Shaping a minibinder against a flagellar rod protein

The starting design is a small helical binder that rests its second and third helices on a flagellar basal body rod protein. All structures and effects described here are model predictions, and none has been checked by experiment.

Target sequence: MSISGILNTATSGMLAQQVRVSNVASNIANADTPGYRRLNTDLSADGAGVTATTARSTQEPVTPDVSNVDPLQEMTEMIGAHQAFAANAKVFEAGADMWDMLMSIKRD

Starting design: DEERKEILKEYIKEIKKEIEEAEKADTELSKPLVKFLKAELKVYEAVLNKNDPEIIDMFLDAL

Structure prediction before any mutation:
Amino acid sequence: MSISGILNTATSGMLAQQVRVSNVASNIANADTPGYRRLNTDLSADGAGVTATTARSTQEPVTPDVSNVDPLQEMTEMIGAHQAFAANAKVFEAGADMWDMLMSIKRD
Amino acid sequence: DEERKEILKEYIKEIKKEIEEAEKADTELSKPLVKFLKAELKVYEAVLNKNDPEIIDMFLDAL
Repeated sequence: MSISGILNTATSGMLAQQVRVSNVASNIANADTPGYRRLNTDLSADGAGVTATTARSTQEPVTPDVSNVDPLQEMTEMIGAHQAFAANAKVFEAGADMWDMLMSIKRD
Repeated sequence: DEERKEILKEYIKEIKKEIEEAEKADTELSKPLVKFLKAELKVYEAVLNKNDPEIIDMFLDAL
């Protein structure tokens, strides 16, 4: 495990959560749009990091004049994304602090 | 109601302030933070624009 590996992994996790929140925003904006199918966010491991993939739901709305967006589900997604972002940001800060400590030792 | 809607507008003001502060910091951490906060702002704005009291209440209760 390297300090740069920690920073890259945390950065990828933070960017993945940004994608997740962006999809929540689009879903809420289109919750009343006839026939709209929600955007799903798939998170997958990609080496040491995380990749977010956006895909339109294959589930059809109940009728053609509604969407299949559930606002409660979108709020749950947003809470999860916020918590995951904060966790990755804490890991990033820890890695940056370790980097600063190394640089201060090497000055001598 | 209008009170809950005004609370949401205040949250929008606060997150805009956080975005400005993060942009000023200009650190390696501030770049993904700005992107995330801007995405959150879009959620807040979408909730406000839908103007549905049930959705607004649900959103504020989740915060």

The binder's F36 sits mid-interface, against the target's Q17, Q18, V21, A81, H82 and F85. To one side, binder L29 covers target M14, A89, F92 and E93. To the other, binder V43 meets target V24, A25 and M78, while the third helix lies along target P71, M75 and I79. Each mutant is compared with the working design, the best so far.

What happens with E to M at position 28, L to R at 29 and A to Y at 46? Predicted affinity falls sharply. M28 leaves the target's F92, and R29 keeps only F92 of leucine's partners. A charge probably suits this largely greasy patch poorly.

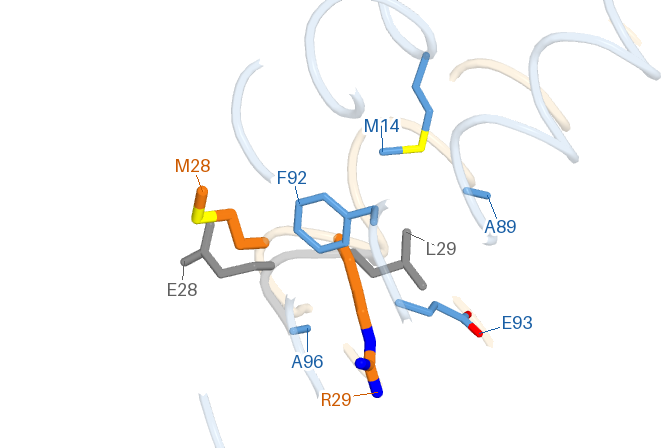
L29R and E28M near target M14, A89, F92 and E93, with old side chains gray, new ones orange and target residues blue. The close-ups each come from a single predicted structure, whose polar contacts are dashed; the text goes by what most predictions agree on, which may be fewer bonds.

How about F to E at position 36, E to Q at 40 and A to K at 62? The set is predicted to be very harmful, leaving no reliable binding pose. Trading the central ring for a charge is a plausible cause.

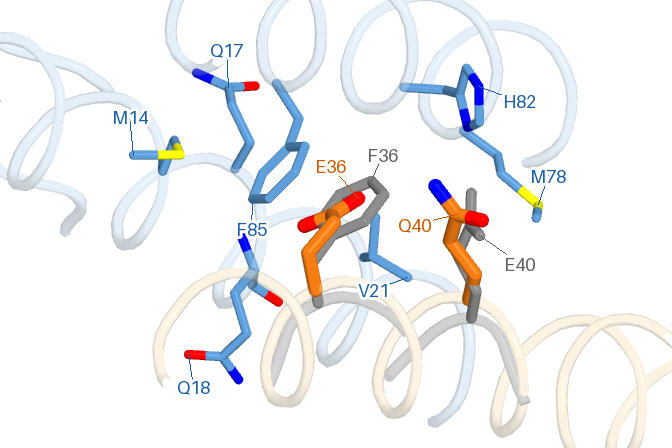
F36E and E40Q laid onto the earlier pose, near target Q18, V21, H82 and F85.

And L to I at position 29, E to I at 40 and F to L at 59? These are predicted to be harmless. I29 still covers target M14, A89 and F92, and L59 keeps M75 and M78. I40 loses a hydrogen bond to target H82 but reaches V21, perhaps an even trade.

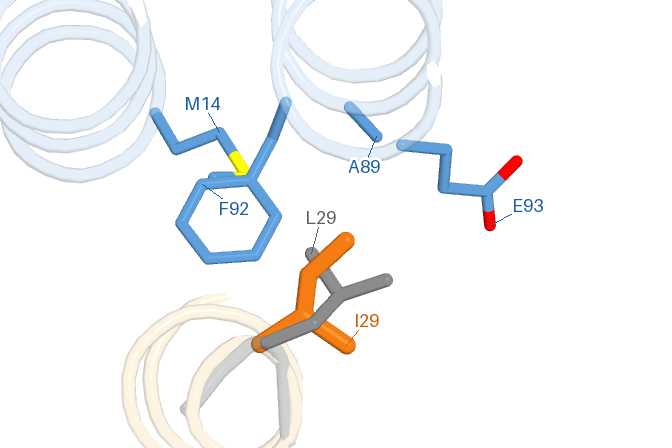
L29I beside target M14, A89, F92 and E93.

What of L to F at position 29, L to I at 33 and K to H at 35? Predicted binding is weaker. F29 loses target M14 and E93, H35 only grazes Q18, and I33 stays on F85. The ring may fit less well than leucine.

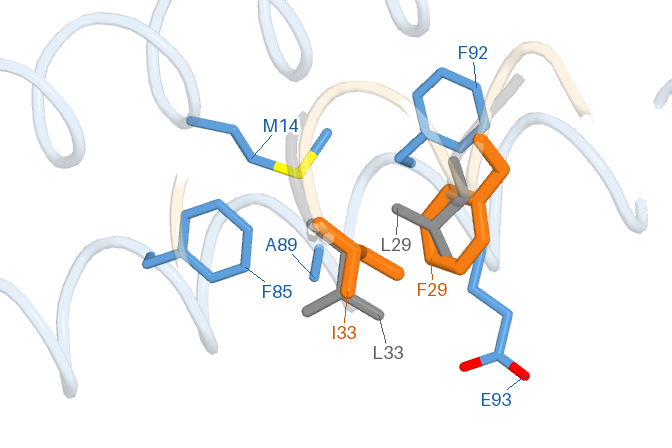
L29F and L33I near target M14, F85, A89 and F92.

Does anything change with E to D at position 28 and A to L at 39? Predicted affinity holds about level. D28 stays on target F92 and L39 adds Q18, but contacts with E93, L72 and I79 fade elsewhere.

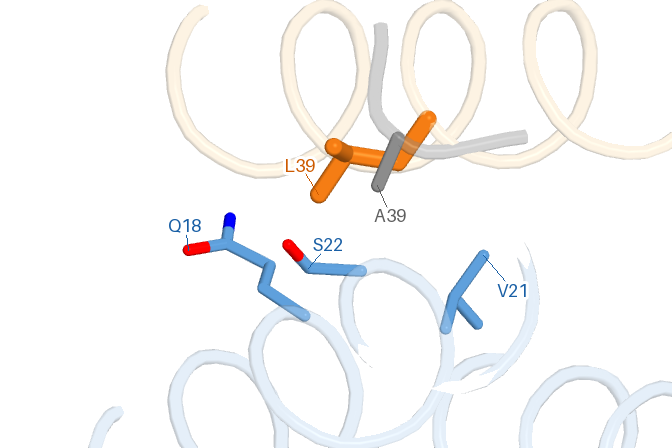
A39L beside target Q18, V21 and S22.

What follows from L to R at position 33 and F to I at 36? The pair is predicted to destabilize the complex severely. No convincing pose emerges. Isoleucine is hydrophobic, but may be too small to span the site as the ring does.

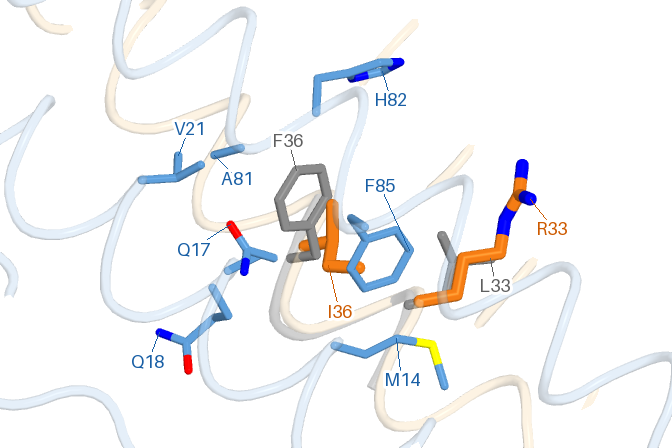
F36I and L33R laid onto the earlier pose, near target Q18, V21, H82 and F85.

How do F to R at position 36, A to D at 39 and V to G at 47 fare? They are expected to hurt badly, and the binder's placement becomes uncertain. Two charges replace nonpolar groups that lay on target V21, and glycine removes the side chain that met I28.

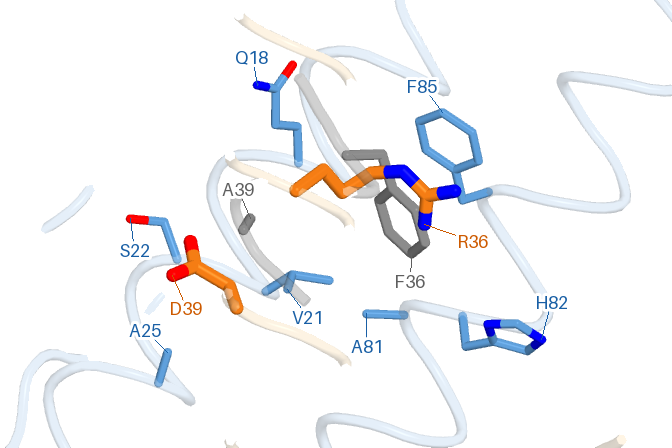
F36R and A39D near target Q18, V21, S22 and F85.

What about L to F at position 29 with V to S at 43? Predicted binding is much weaker. F29 keeps most of leucine's partners this time. S43 hydrogen-bonds to the backbone of target V21 but gives up V24 and M78, suggesting that the bond cannot replace nonpolar packing.

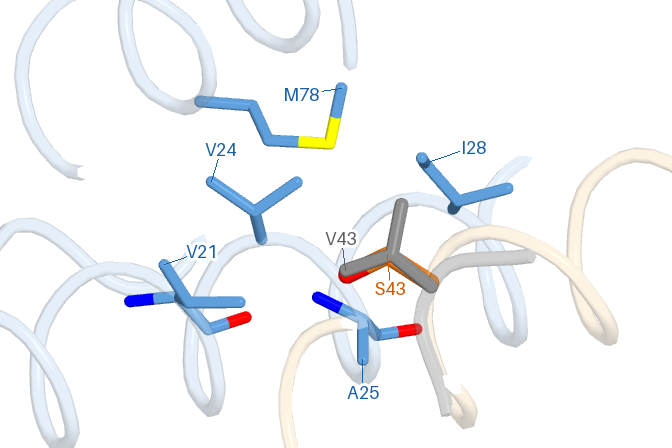
V43S among target V21, V24, A25 and M78.

And V to W at position 43 with F to P at 59? Predicted affinity drops steeply, with no dependable pose. Tryptophan may overfill valine's space, and proline may disrupt the third helix where it met target M75 and M78.

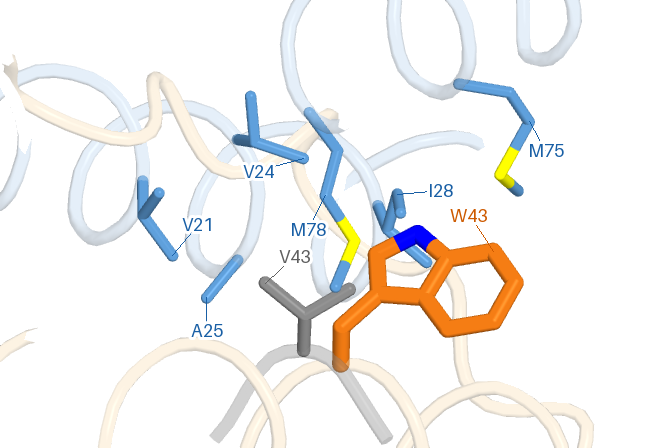
V43W laid onto the earlier pose, near target V24, A25 and M78.

What comes of P to G at position 32 and L to I at 33? Predicted binding hardly moves. G32 merely brushes target M14 and F85, while I33 remains on F85. Proline's contact with M14 seems dispensable.

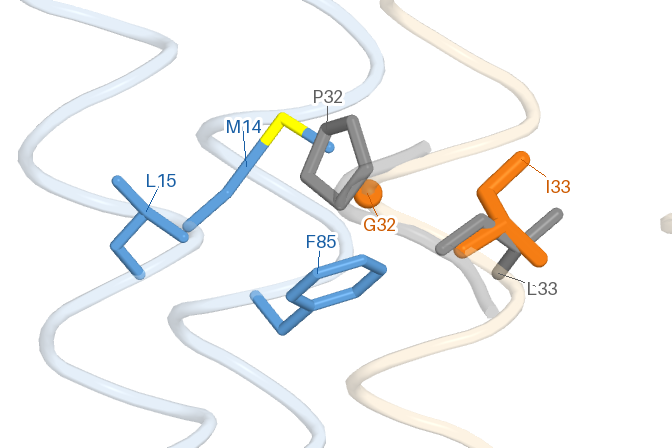
P32G and L33I near target M14, L15 and F85.

How about L to V at position 29 and L to N at 33? These are predicted to destabilize the complex. V29 reaches only target F92, and N33 scarcely meets F85. Both side chains may be too short for their partners.

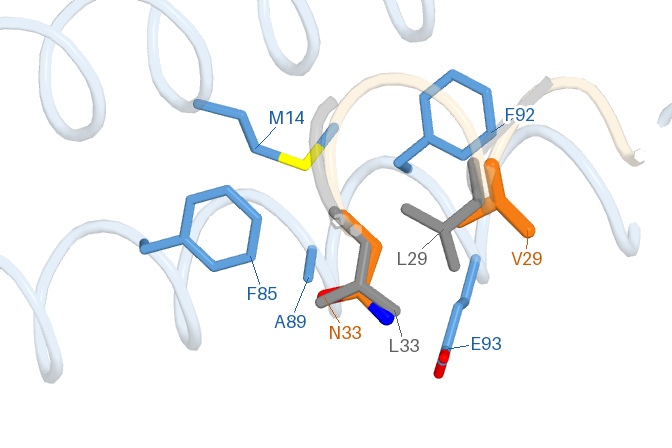
L29V and L33N near target M14, F85, A89 and F92.

What happens with K to I at position 50, D to N at 52 and M to I at 58? Predicted affinity rises, and this mutant becomes the working design. I50 rests against target D32, giving up lysine's salt bridge, while I58 keeps P71, L72 and M75. Binder F59 trades target M78 for I28 and E74. N52 makes no lasting contact, though removing a negative charge near D32 could help.

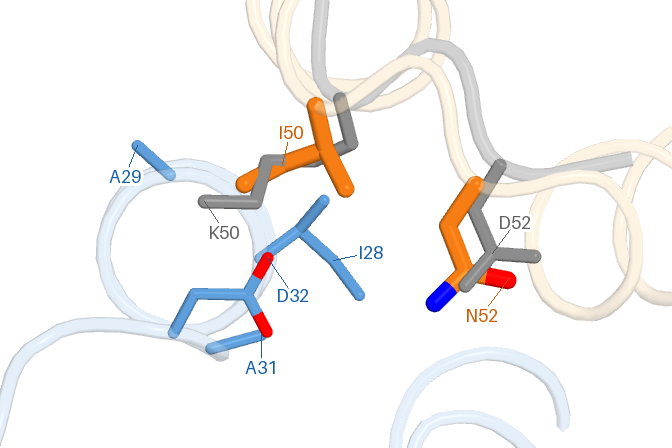
K50I and D52N near target I28, A29, A31 and D32.

What of A to G at position 39, Y to R at 44 and A to I at 46? The combination is predicted to be harmful. G39 nearly loses target V21 and R44 leaves M78, which probably outweighs I46's added reach to A25.

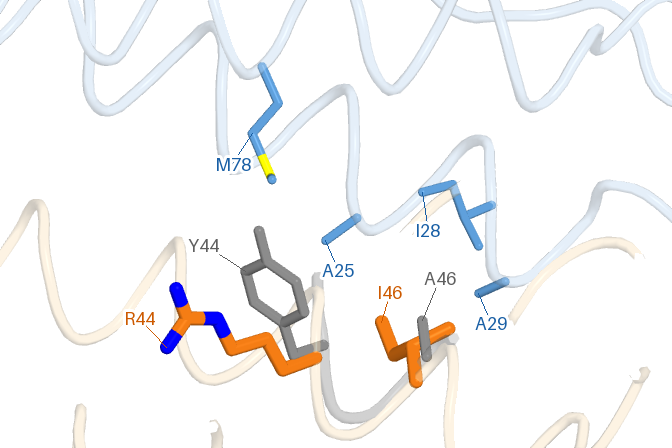
A46I and Y44R near target A25, I28, A29 and M78.

And F to S at position 36 with A to L at 62? Predicted binding is far weaker, and no pose can be trusted. Serine would leave the ring's site largely empty, although L62 may share the blame.

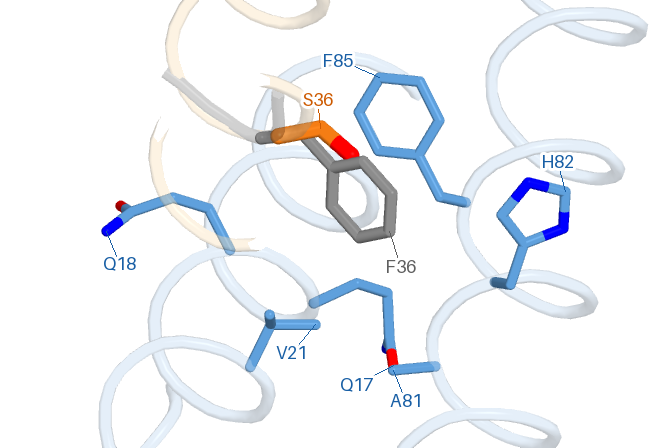
F36S laid onto the earlier pose, near target Q18, V21, H82 and F85.

How do P to Q at position 32 and A to Y at 62 fare? They are predicted to be roughly neutral. Q32 adds target F85 and Y62 hydrogen-bonds to H82, but contacts with Q18 and S22 slip away, possibly cancelling the gains.

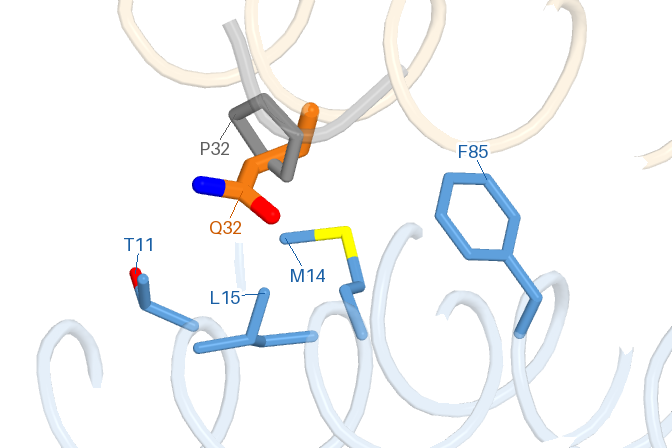
P32Q near target T11, M14, L15 and F85.

What about E to K at position 40, A to M at 46 and A to L at 62? These are expected to hurt greatly. The binder settles in a different pose, with K40 moving from target M78 to Q18 and F85, and M46 from I28 and A29 to F92 and E93. These contacts do not reveal which mutation drives the shift.

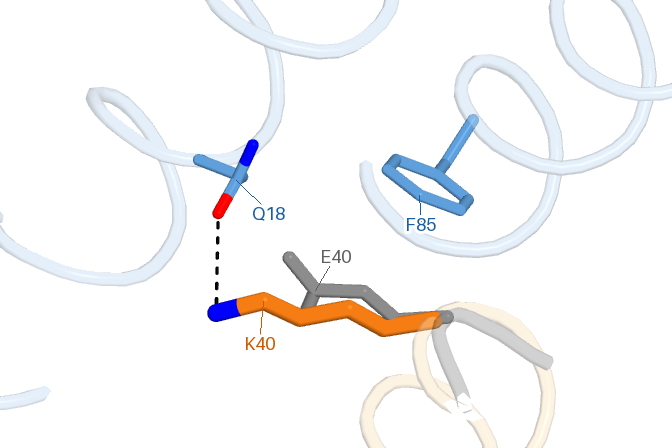
E40K with target Q18 and F85, the old binder laid onto the new pose.

What follows from P to F at position 32 and E to R at 54? The pair is predicted to stabilize the complex, and both mutations are kept. Proline touched only target M14, whereas F32 also covers T11, L15 and F92. Position 54 has no steady contact before or after, so the added nonpolar packing is the likelier explanation.

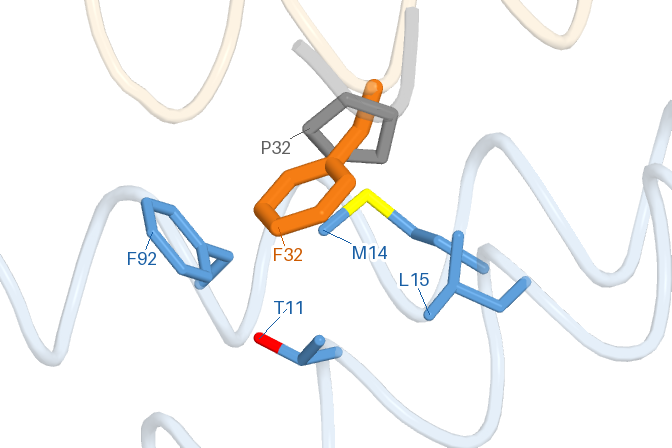
P32F among target T11, M14, L15 and F92.

And L to E at position 33 with A to N at 46? Predicted binding is stronger, and both join the working design. E33 still lies against target F85, presumably through its carbon stem. N46 keeps I28 and A29 and adds a hydrogen bond to the backbone of A25, while binder N52 now bonds to target D32. These bonds may explain the gain.

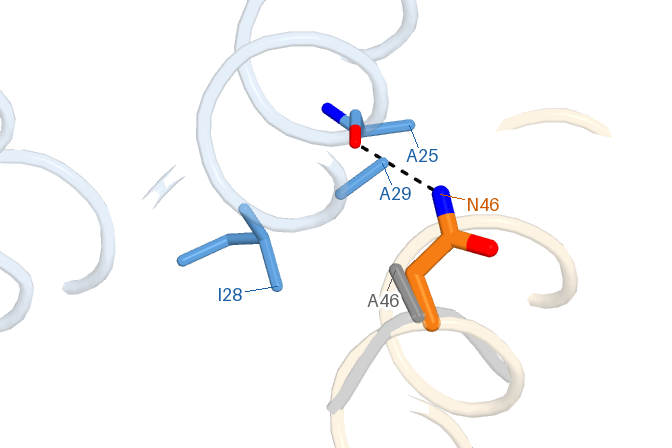
A46N beside target A25, I28 and A29.

What happens with L to I at position 8, K to R at 17 and Y to W at 44? The set is predicted to be helpful and is carried forward. Binder positions 8 and 17 make no steady target contact. W44 stays on target M78, which binder F59 regains and E40 leaves. The broader ring may cover the methionine better, though its effect is not isolated.

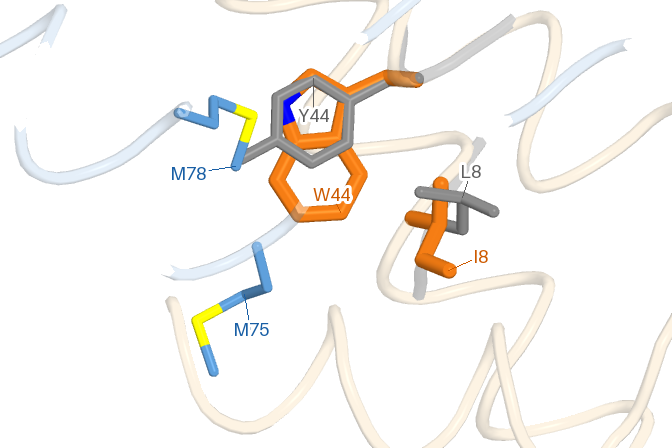
Y44W and L8I, with target M75 and M78.

This last mutant is the best overall, with a confidently modelled interface and much stronger predicted binding than the start.

Final design: DEERKEIIKEYIKEIKREIEEAEKADTELSKFEVKFLKAELKVWENVLNINNPRIIDIFLDAL

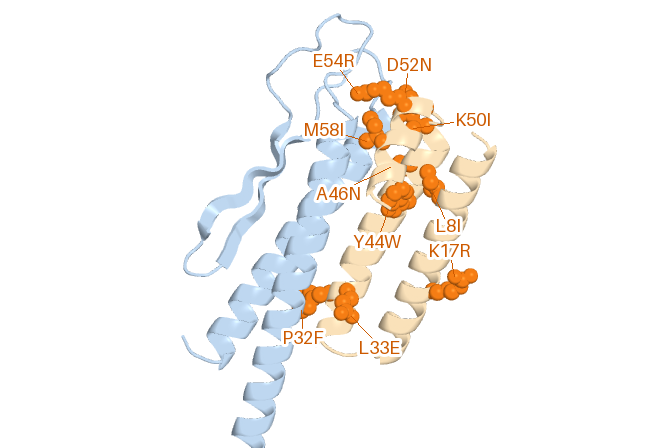
The final complex, with the target pale blue, the binder pale orange and side chains that differ from the start as orange spheres.

So what does this target want? Mutations always came in groups, so single-position lessons are inferences. The predictions favor phenylalanine at binder position 36, since every mutant replacing it lost a reliable pose. They also favor leucine or isoleucine at 29 and an aromatic ring at 32 over the target's M14 and F92. Around target M75 and M78, they favor valine at 43, an aromatic at 44 and hydrophobic side chains at 58 and 59. Toward the edge, asparagines at 46 and 52 offer hydrogen bonds to the target's A25 backbone and D32, with isoleucine at 50 alongside.

The same predictions argue against charges at 29, 36, 39 or 44, a polar or very bulky residue at 43, and proline within the third helix. They favor keeping the nonpolar center covered and adding hydrogen bonds where no packing is sacrificed.